# Designing a nanobody against PemK

The target is the bacterial growth inhibitor PemK.

Target sequence: MNRGELWTVSGGTDAQKPRPALIIQDDLFAASKSITLLPLTSQLTDAPLLRLTVEPGQLTGLERVSQIMVDKLTTVRRANVGQRMGRVDAKTMVAVEQSLAVFLGLGR

Starting nanobody, numbered sequentially rather than by an antibody scheme: EVQLVESGGGLVQAGGSLGLSCSASGLDFSLASVGWYRQAPGKQREFVARIYLDGSTYYADTVKGRFTISRDNAKNTVYLQMNSLKPEDTAVYYCSSPDEDWERYWGQGTLVTVSS

Here is the predicted structure of the unmutated complex.
């Protein structure tokens, strides 16, 4: 599991079924038993600071337009992380990092 | 309401060709990809082909070079052109697309039988 990858995750959020999630922790921590991630939703909302759109494709492994939920940063056990779906592109990662920094009050 | 209806299945001899259609009423092709899956008797359903929003396609290794997925957005229809058919292509073929809850819409399927 590497930063910027999309994986299926179970039991870590309000969702009862496996959901896509973006790995956000640095690769220095790739061997950790705890995985910090941002879950995705397909319930689209016009909230550009907290919801970042990701399109389906071979790169992402997504089959439906989805949004990264920047305000739902969570940590799950590695055992709850399922299958690798793909990854987001570099532009999306920059946007995620900027939005997360704003959400967490970093760099002020 | 999303309804997926497959058609075009039938009996064909090995080496032959067959075109399948999937009518995808109520599905928004601007939000969701559409794929073909197949299930042979006694086996698990397997992925065949997918077409994404930008028109790019992805195929299972077992059908690459023989099958072509396409769509017509104006007709809300997805196609699967199957060439160089083999007996191991015999299956019920389904079209499918994800819903907003990461479940899947499925059609009822269309039977393709490839005789040797």
């Amino acid at each position: 599991m590497n930063r910027g990858e999309l994986w299926t995750v179970s039991g870590g959020t309000d969702a009862q079924k496996p959901r896509p999630a973006l790995i956000i922790q640095d690769d220095l921590f790739a061997a950790s038993k705890s995985i910090t991630l941002l879950p995705l939703t397909s319930q689209l909302t016009d909230a550009p600071l907290l919801r970042l759109t990701v399109e389906p494709g071979q790169l992402t492994g997504l089959e439906r337009v989805s949004q990264i939920m920047v305000d739902k940063l969570t940590t799950v056990r590695r055992a709850n992380v399922g299958q690798r779906m793909g990854r987001v592109d570099a532009k999306t990662m920059v946007a995620v990092e900027q939005s997360l920094a704003v959400f967490l009050g970093l760099g002020r | 309401e999303v309804q997926l209806v497959e058609s075009g299945g039938g009996l064909v001899q090995a080496g032959g060709s067959l075109g399948l259609s999937c009518s995808a009423s109520g599905l928004d092709f601007s939000l969701a990809s559409v794929g073909w899956y197949r299930q042979a008797p006694g086996k698990q359903r397997e992925f065949v082909a997918r077409i994404y929003l930008d028109g790019s396609t992805y195929y299972a290794d077992t059908v690459k070079g023989r099958f072509t997925i396409s769509r017509d957005n104006a007709k809300n229809t997805v196609y699967l052109q199957m060439n160089s058919l083999k007996p191991e292509d015999t299956a019920v073929y389904y079209c499918s697309s994800p819903d907003e809850d990461w479940e899947r819409y499925w059609g009822q399927g269309t039977l393709v039988t490839v005789s040797s």

All structures and binding effects described here are computed predictions, not laboratory measurements.

## 1. p.Glu100Ser/p.Trp102Phe

Predicted affinity falls far below that of the starting design, our first reference. In the reference's CDR3, Glu100 hydrogen-bonds to target Ser42 and Gln43 and forms a salt bridge with Arg64, while Trp102 lies against target Arg19, Pro20, Thr41 and Ser42. The variant cannot be placed reliably on PemK, so its contacts are unknown, and neither change can be singled out.

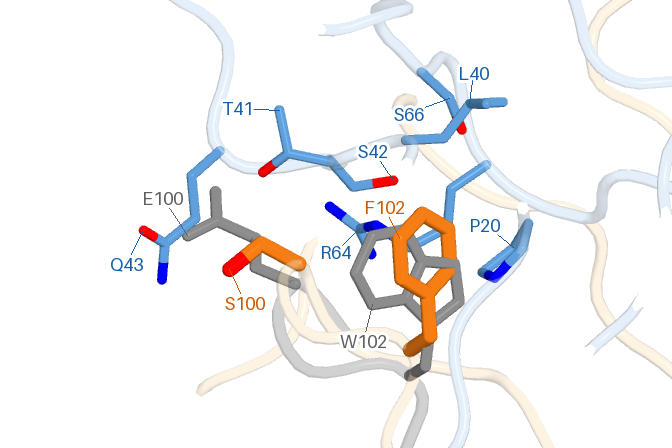
Binder p.Glu100Ser/p.Trp102Phe near target Pro20, Ser42, Gln43 and Arg64, with old side chains gray, new ones orange and target residues blue. In every panel, a dashed line is a polar contact in that particular model; the text follows the consensus of the predictions, so the two can differ.

## 2. p.Leu53His/p.Trp102Phe

With these changes on the binder, modelled binding improves. In CDR2, Leu53 touches target Pro56; histidine keeps that contact, reaches Val65 and hydrogen-bonds to Glu55. Phe102 trades target Arg19 for the nonpolar Leu40. Elsewhere, binder Asp101 gains a hydrogen bond to target Gln43, while binder Glu100 loses its bonds to Ser42 and Arg64. Either change could be responsible, and both enter the new reference.

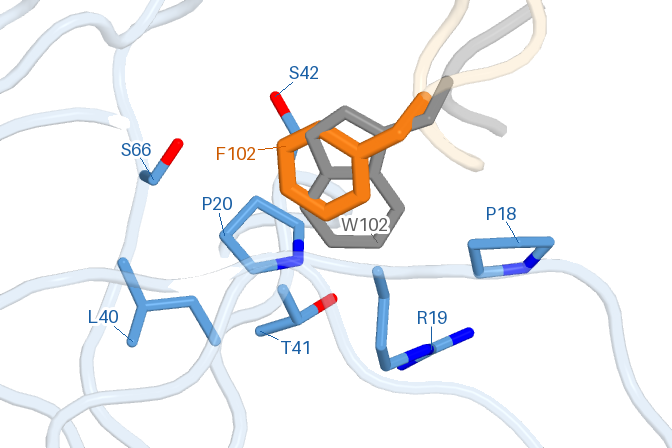
Binder p.Trp102Phe beside target Pro20, Leu40, Thr41 and Ser42.

## 3. p.Phe102Gln

This change is predicted to be strongly affinity-reducing. Glutamine still touches target Pro20 and hydrogen-bonds to Ser42, but leaves Leu40 and Thr41. A flexible polar side chain is probably a poor substitute for a broad ring on this partly nonpolar patch. Phe102 stays.

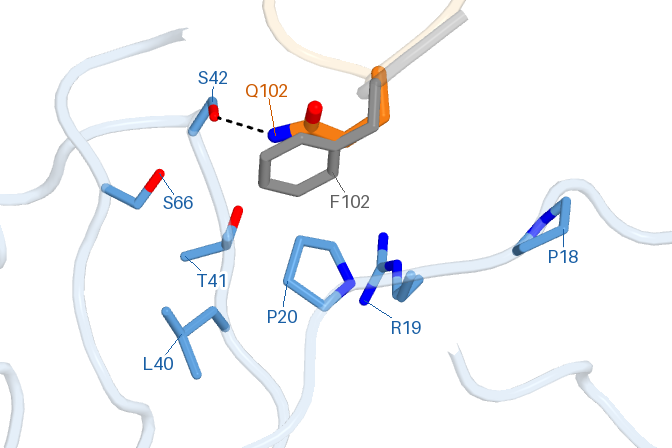
Binder p.Phe102Gln beside target Pro20, Leu40, Thr41 and Ser42.

## 4. p.Arg50His/p.Pro98Ala

In the presence of this pair, computed binding is greatly diminished. In the reference, Arg50 of CDR2 forms a salt bridge with target Glu63, and Pro98 of CDR3 rests against Glu63 and Arg64. Histidine is shorter than arginine and usually uncharged, and alanine offers less surface than proline. Either could matter, but the variant has no trustworthy binding geometry to inspect. Neither change is kept.

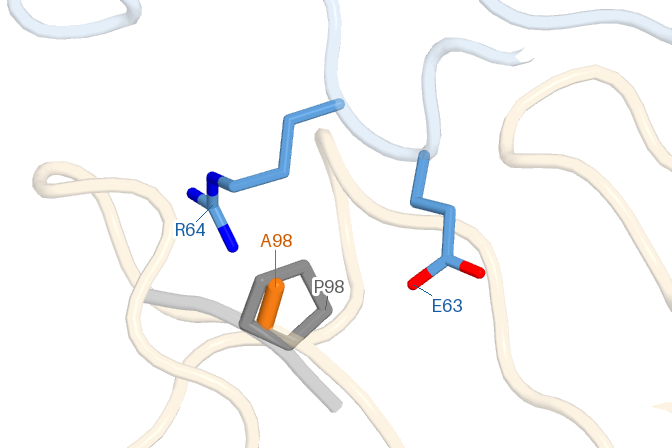
Binder p.Pro98Ala with target Glu63 and Arg64.

## 5. p.Leu27Ile

Predicted affinity is essentially flat. Both isomers only graze target Arg64 from CDR1, so moving the side chain's branch point probably matters little at this edge of the interface. The reference keeps Leu27.

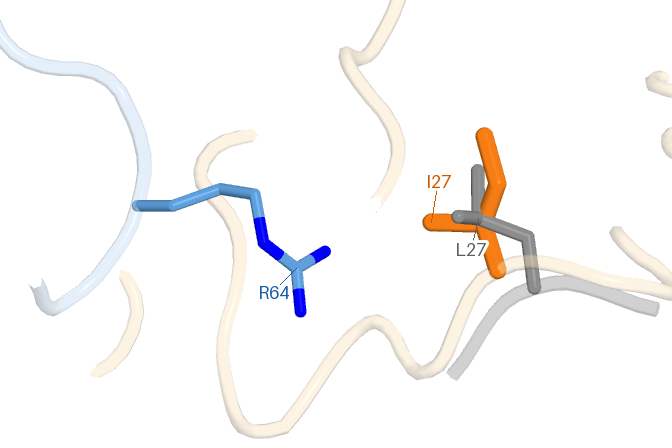
Binder p.Leu27Ile with target Arg64.

## 6. p.Glu100Arg

This charge reversal on the binder raises predicted binding. Both residues lie against target Gln43, and arginine brings a positive charge close to target Arg64, which would ordinarily be unfavorable. Glu100 has already lost its salt bridge in the reference, so there may be little to give up, but the contacts do not explain the gain. Arg100 joins the reference.

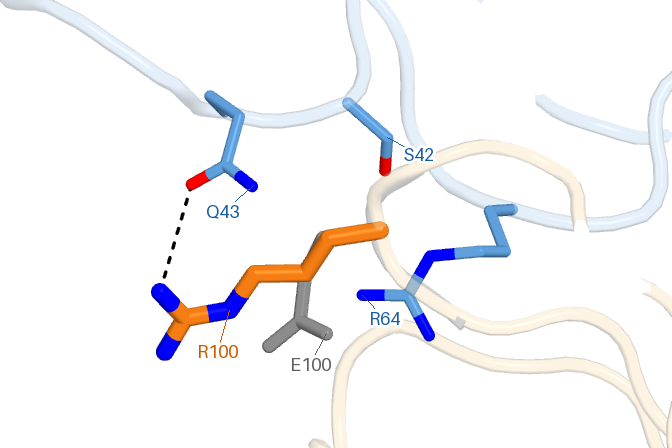
Binder p.Glu100Arg near target Ser42, Gln43 and Arg64.

## 7. p.Ala32Leu

The prediction marks this change as sharply affinity-reducing. Alanine and leucine both touch target Arg64, so the contact partner offers no explanation. Crowding is plausible, since position 32 lies in CDR1 between Leu31 and Ser33, whose backbones hydrogen-bond to the target's Val65 and Glu63. Ala32 stays.

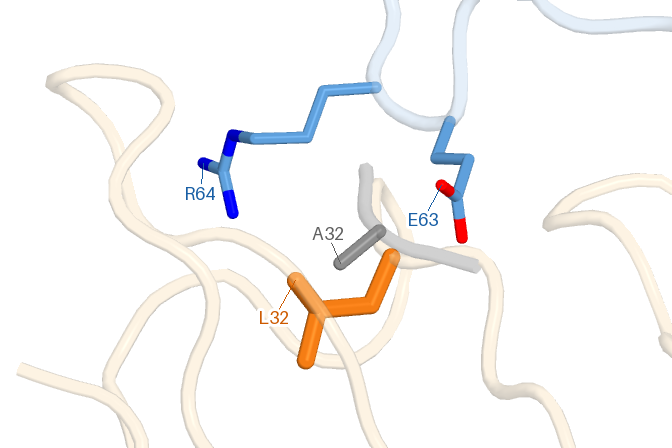
Binder p.Ala32Leu beside target Glu63 and Arg64.

## 8. p.Tyr52Phe/p.Arg100Lys

With these two changes, modelled binding appears much weaker. Phe52 in CDR2 still covers target Pro56 and Gly57, but lacks tyrosine's hydroxyl and loses the hydrogen bond to Gln58. Lys100 stays against target Gln43 and gains a backbone hydrogen bond to Ser42. Binder His53 gains packing with target Glu55, while binder Leu31 and Arg50 lose packing with Leu44 and Glu63, respectively. The missing hydroxyl is a reasonable suspect, though it is not tested alone. The reference stands.

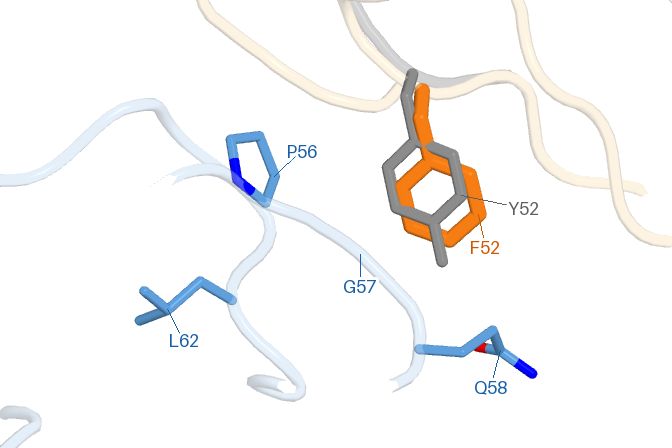
Binder p.Tyr52Phe beside target Pro56, Gly57 and Gln58.

## 9. p.Ala32Gly/p.Pro98Arg

Computed affinity is about level with the reference. Glycine gives up alanine's packing against target Arg64 and only brushes it and Glu63. Arg98 gains a salt bridge to target Glu63 and keeps the backbone hydrogen bond to Arg64, but no longer packs against that residue. Binder Phe102 also loses a contact with target Arg19. Gains and losses may cancel, and neither change is adopted.

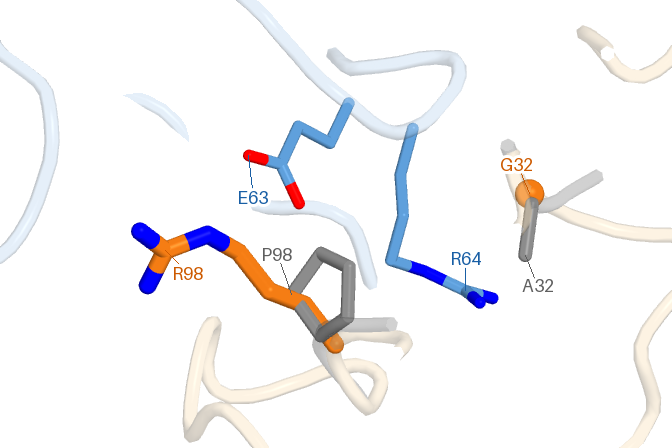
Binder p.Ala32Gly/p.Pro98Arg with target Glu63 and Arg64.

## 10. p.Ala32Ile/p.Tyr58Ser

On the binder, this pair sends predicted binding steeply down. Ile32 touches target Arg64 as alanine does. Ser58 in CDR2 keeps tyrosine's contact with target Gln58 and adds a hydrogen bond, while binder Tyr52 swaps its own hydrogen bond there for packing. Binder Arg100 leaves target Gln43 and bonds through the backbone to Ser42. Bulk at position 32 would fit the earlier leucine result, but losing the ring at 58 may also contribute. Both changes are dropped.

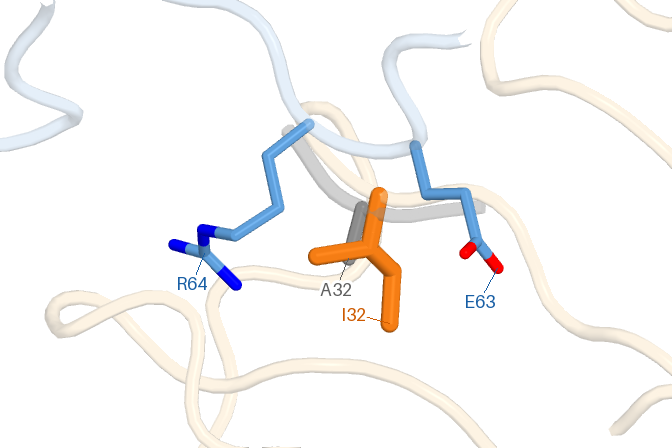
Binder p.Ala32Ile beside target Glu63 and Arg64.

## 11. p.Leu27Met/p.Ala32Leu

This combination is computed to be strongly affinity-reducing. Met27 loses leucine's faint touch on target Arg64, while Leu32 remains against it. Binder Pro98 loses its backbone hydrogen bond to Arg64, and binder Arg100 gains one to target Ser42. Because p.Ala32Leu alone gives a similarly large predicted drop, it is the likelier cause. The reference is unchanged.

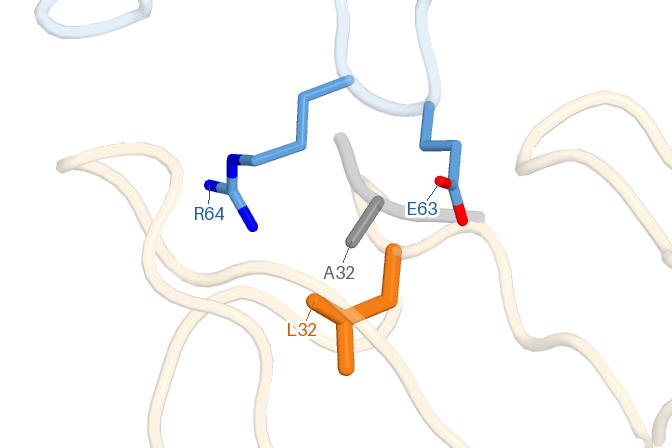
Binder p.Ala32Leu with target Glu63 and Arg64.

## 12. p.Phe102Leu

In the presence of Leu102, predicted binding is greatly diminished. Phenylalanine in the current reference spans target Arg19, Pro20, Leu40, Thr41 and Ser42, whereas leucine reaches only Pro20. Read alongside the glutamine variant, this suggests that hydrophobicity is insufficient and that the patch needs the breadth of an aromatic ring. Phe102 is retained.

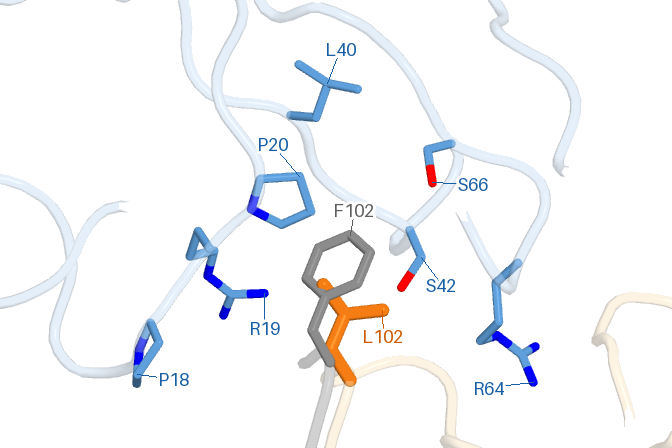
Binder p.Phe102Leu near target Arg19, Pro20, Leu40 and Ser42.

## 13. p.Asp99Ser/p.Arg100Ile

Modelled affinity drops a long way. Asp99 in CDR3 makes a backbone hydrogen bond to target Arg64; serine loses it and only skims Arg64 and Ser42. Ile100 touches target Ser42 and Gln43 and bonds through the backbone to Ser42. A side-chain change can undo a backbone bond by reshaping a loop, which may be happening here, although either change could be the cause. Neither is carried forward.

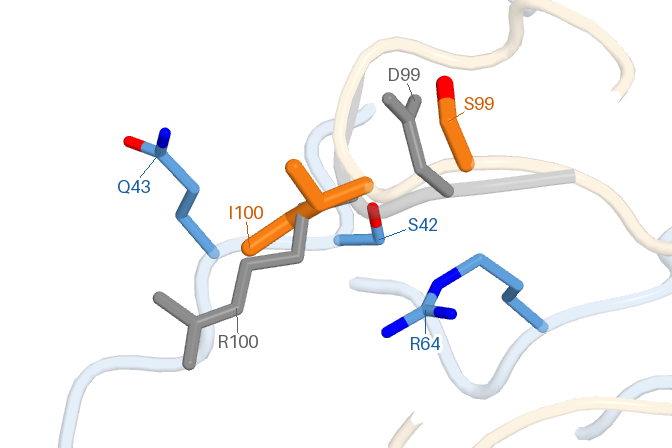
Binder p.Asp99Ser/p.Arg100Ile near target Ser42, Gln43 and Arg64.

## 14. p.Ser33Arg/p.Arg100Asn

With this pair on the binder, expected binding is far below the reference. Ser33 in CDR1 fits closely against target Glu63, hydrogen-bonding to its backbone, and Arg100 lies along target Gln43. An arginine at 33 could in principle pair with the glutamate, but may be too large for so close an approach. No dependable complex emerges to check this or to separate it from the effect of Asn100. The reference stays.

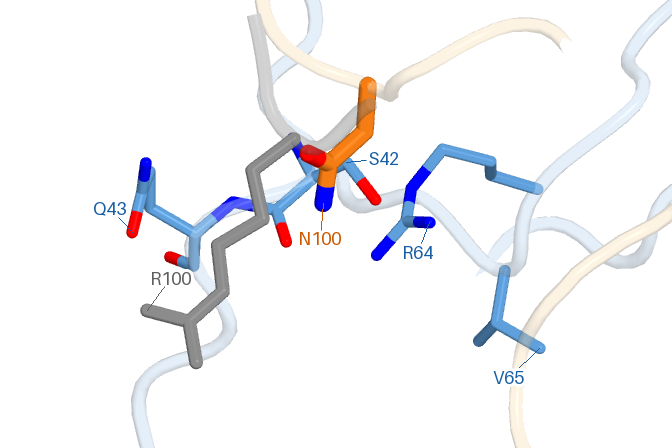
Binder p.Arg100Asn, with the variant laid onto the earlier design's pose, near target Ser42, Gln43 and Arg64.

## 15. p.Pro98Leu/p.Glu103Gln

These CDR3 changes are predicted to be affinity-enhancing. Leu98 preserves proline's contacts with target Glu63 and Arg64, including the backbone hydrogen bond to Arg64. Neutral Gln103 gives up glutamate's salt bridge to target Lys17 and scarcely reaches it. Leucine may fill the space better or let the loop relax, but the contacts show no clear source for the gain, and neither change is isolated. Both enter the reference.

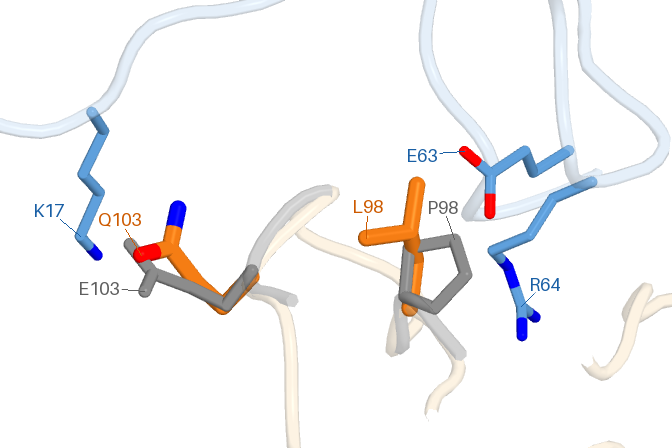
Binder p.Pro98Leu/p.Glu103Gln with target Lys17, Glu63 and Arg64.

## 16. p.Arg104Lys

With lysine at this CDR3 position, computed binding is diminished. Arg104 forms a salt bridge with target Glu63, whereas lysine makes only marginal contact. Since the charge is unchanged, arginine's longer reach and forked tip probably make the difference. Arg104 stays.

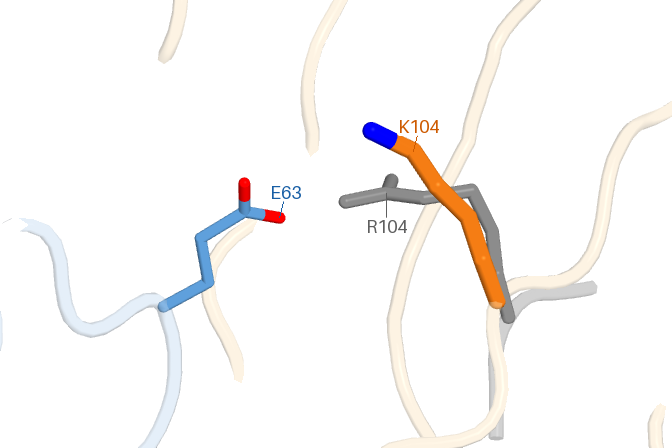
Binder p.Arg104Lys with target Glu63.

## What PemK asks of a binder

The best design overall is variant 15, which carries p.Leu53His/p.Pro98Leu/p.Glu100Arg/p.Trp102Phe/p.Glu103Gln. It is predicted to bind far better than the start, with a confidently modelled interface.

Final sequence: EVQLVESGGGLVQAGGSLGLSCSASGLDFSLASVGWYRQAPGKQREFVARIYHDGSTYYADTVKGRFTISRDNAKNTVYLQMNSLKPEDTAVYYCSSLDRDFQRYWGQGTLVTVSS

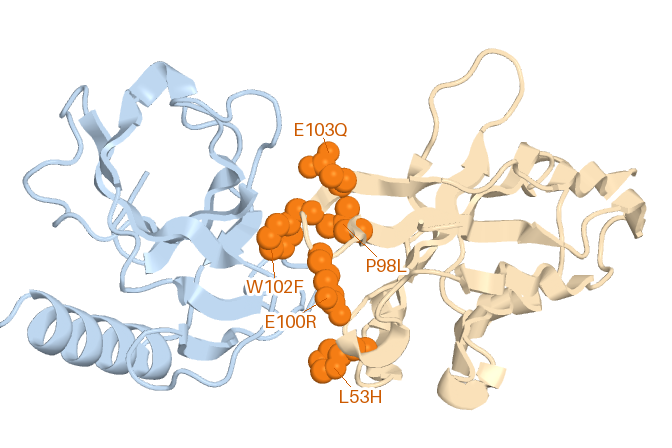
The whole final complex, with the target pale blue, the binder pale orange and side chains that differ from the start as orange spheres.

The modelled interface centers on the target loop running from Glu63 to Val65. Binder Leu31, Ser33, Leu98 and Asp99 hold it through backbone hydrogen bonds, Arg50 and Arg104 pair with Glu63, and Asp28 pairs with Arg64. The predictions favor a small residue at binder position 32 and arginine over lysine at 104. They also support keeping Ser33, Arg50 and Asp99, though these are changed only in pairs.

On one flank, the target patch around Pro20, Leu40, Thr41 and Ser42 favors an aromatic ring at binder position 102. Nearby, arginine at 100 is preferred to glutamate, for unclear reasons. On the other flank, target residues Glu55 to Gln58 meet binder Tyr52, His53 and Tyr58. Rings that can also hydrogen-bond appear to suit this loop, although none is tested alone.

The predictions argue against bulk at binder position 32, glutamine or leucine at 102, and changes that disturb the backbone bonds to target Arg64. They do not demand every possible salt bridge, since the best design does without the one to target Lys17.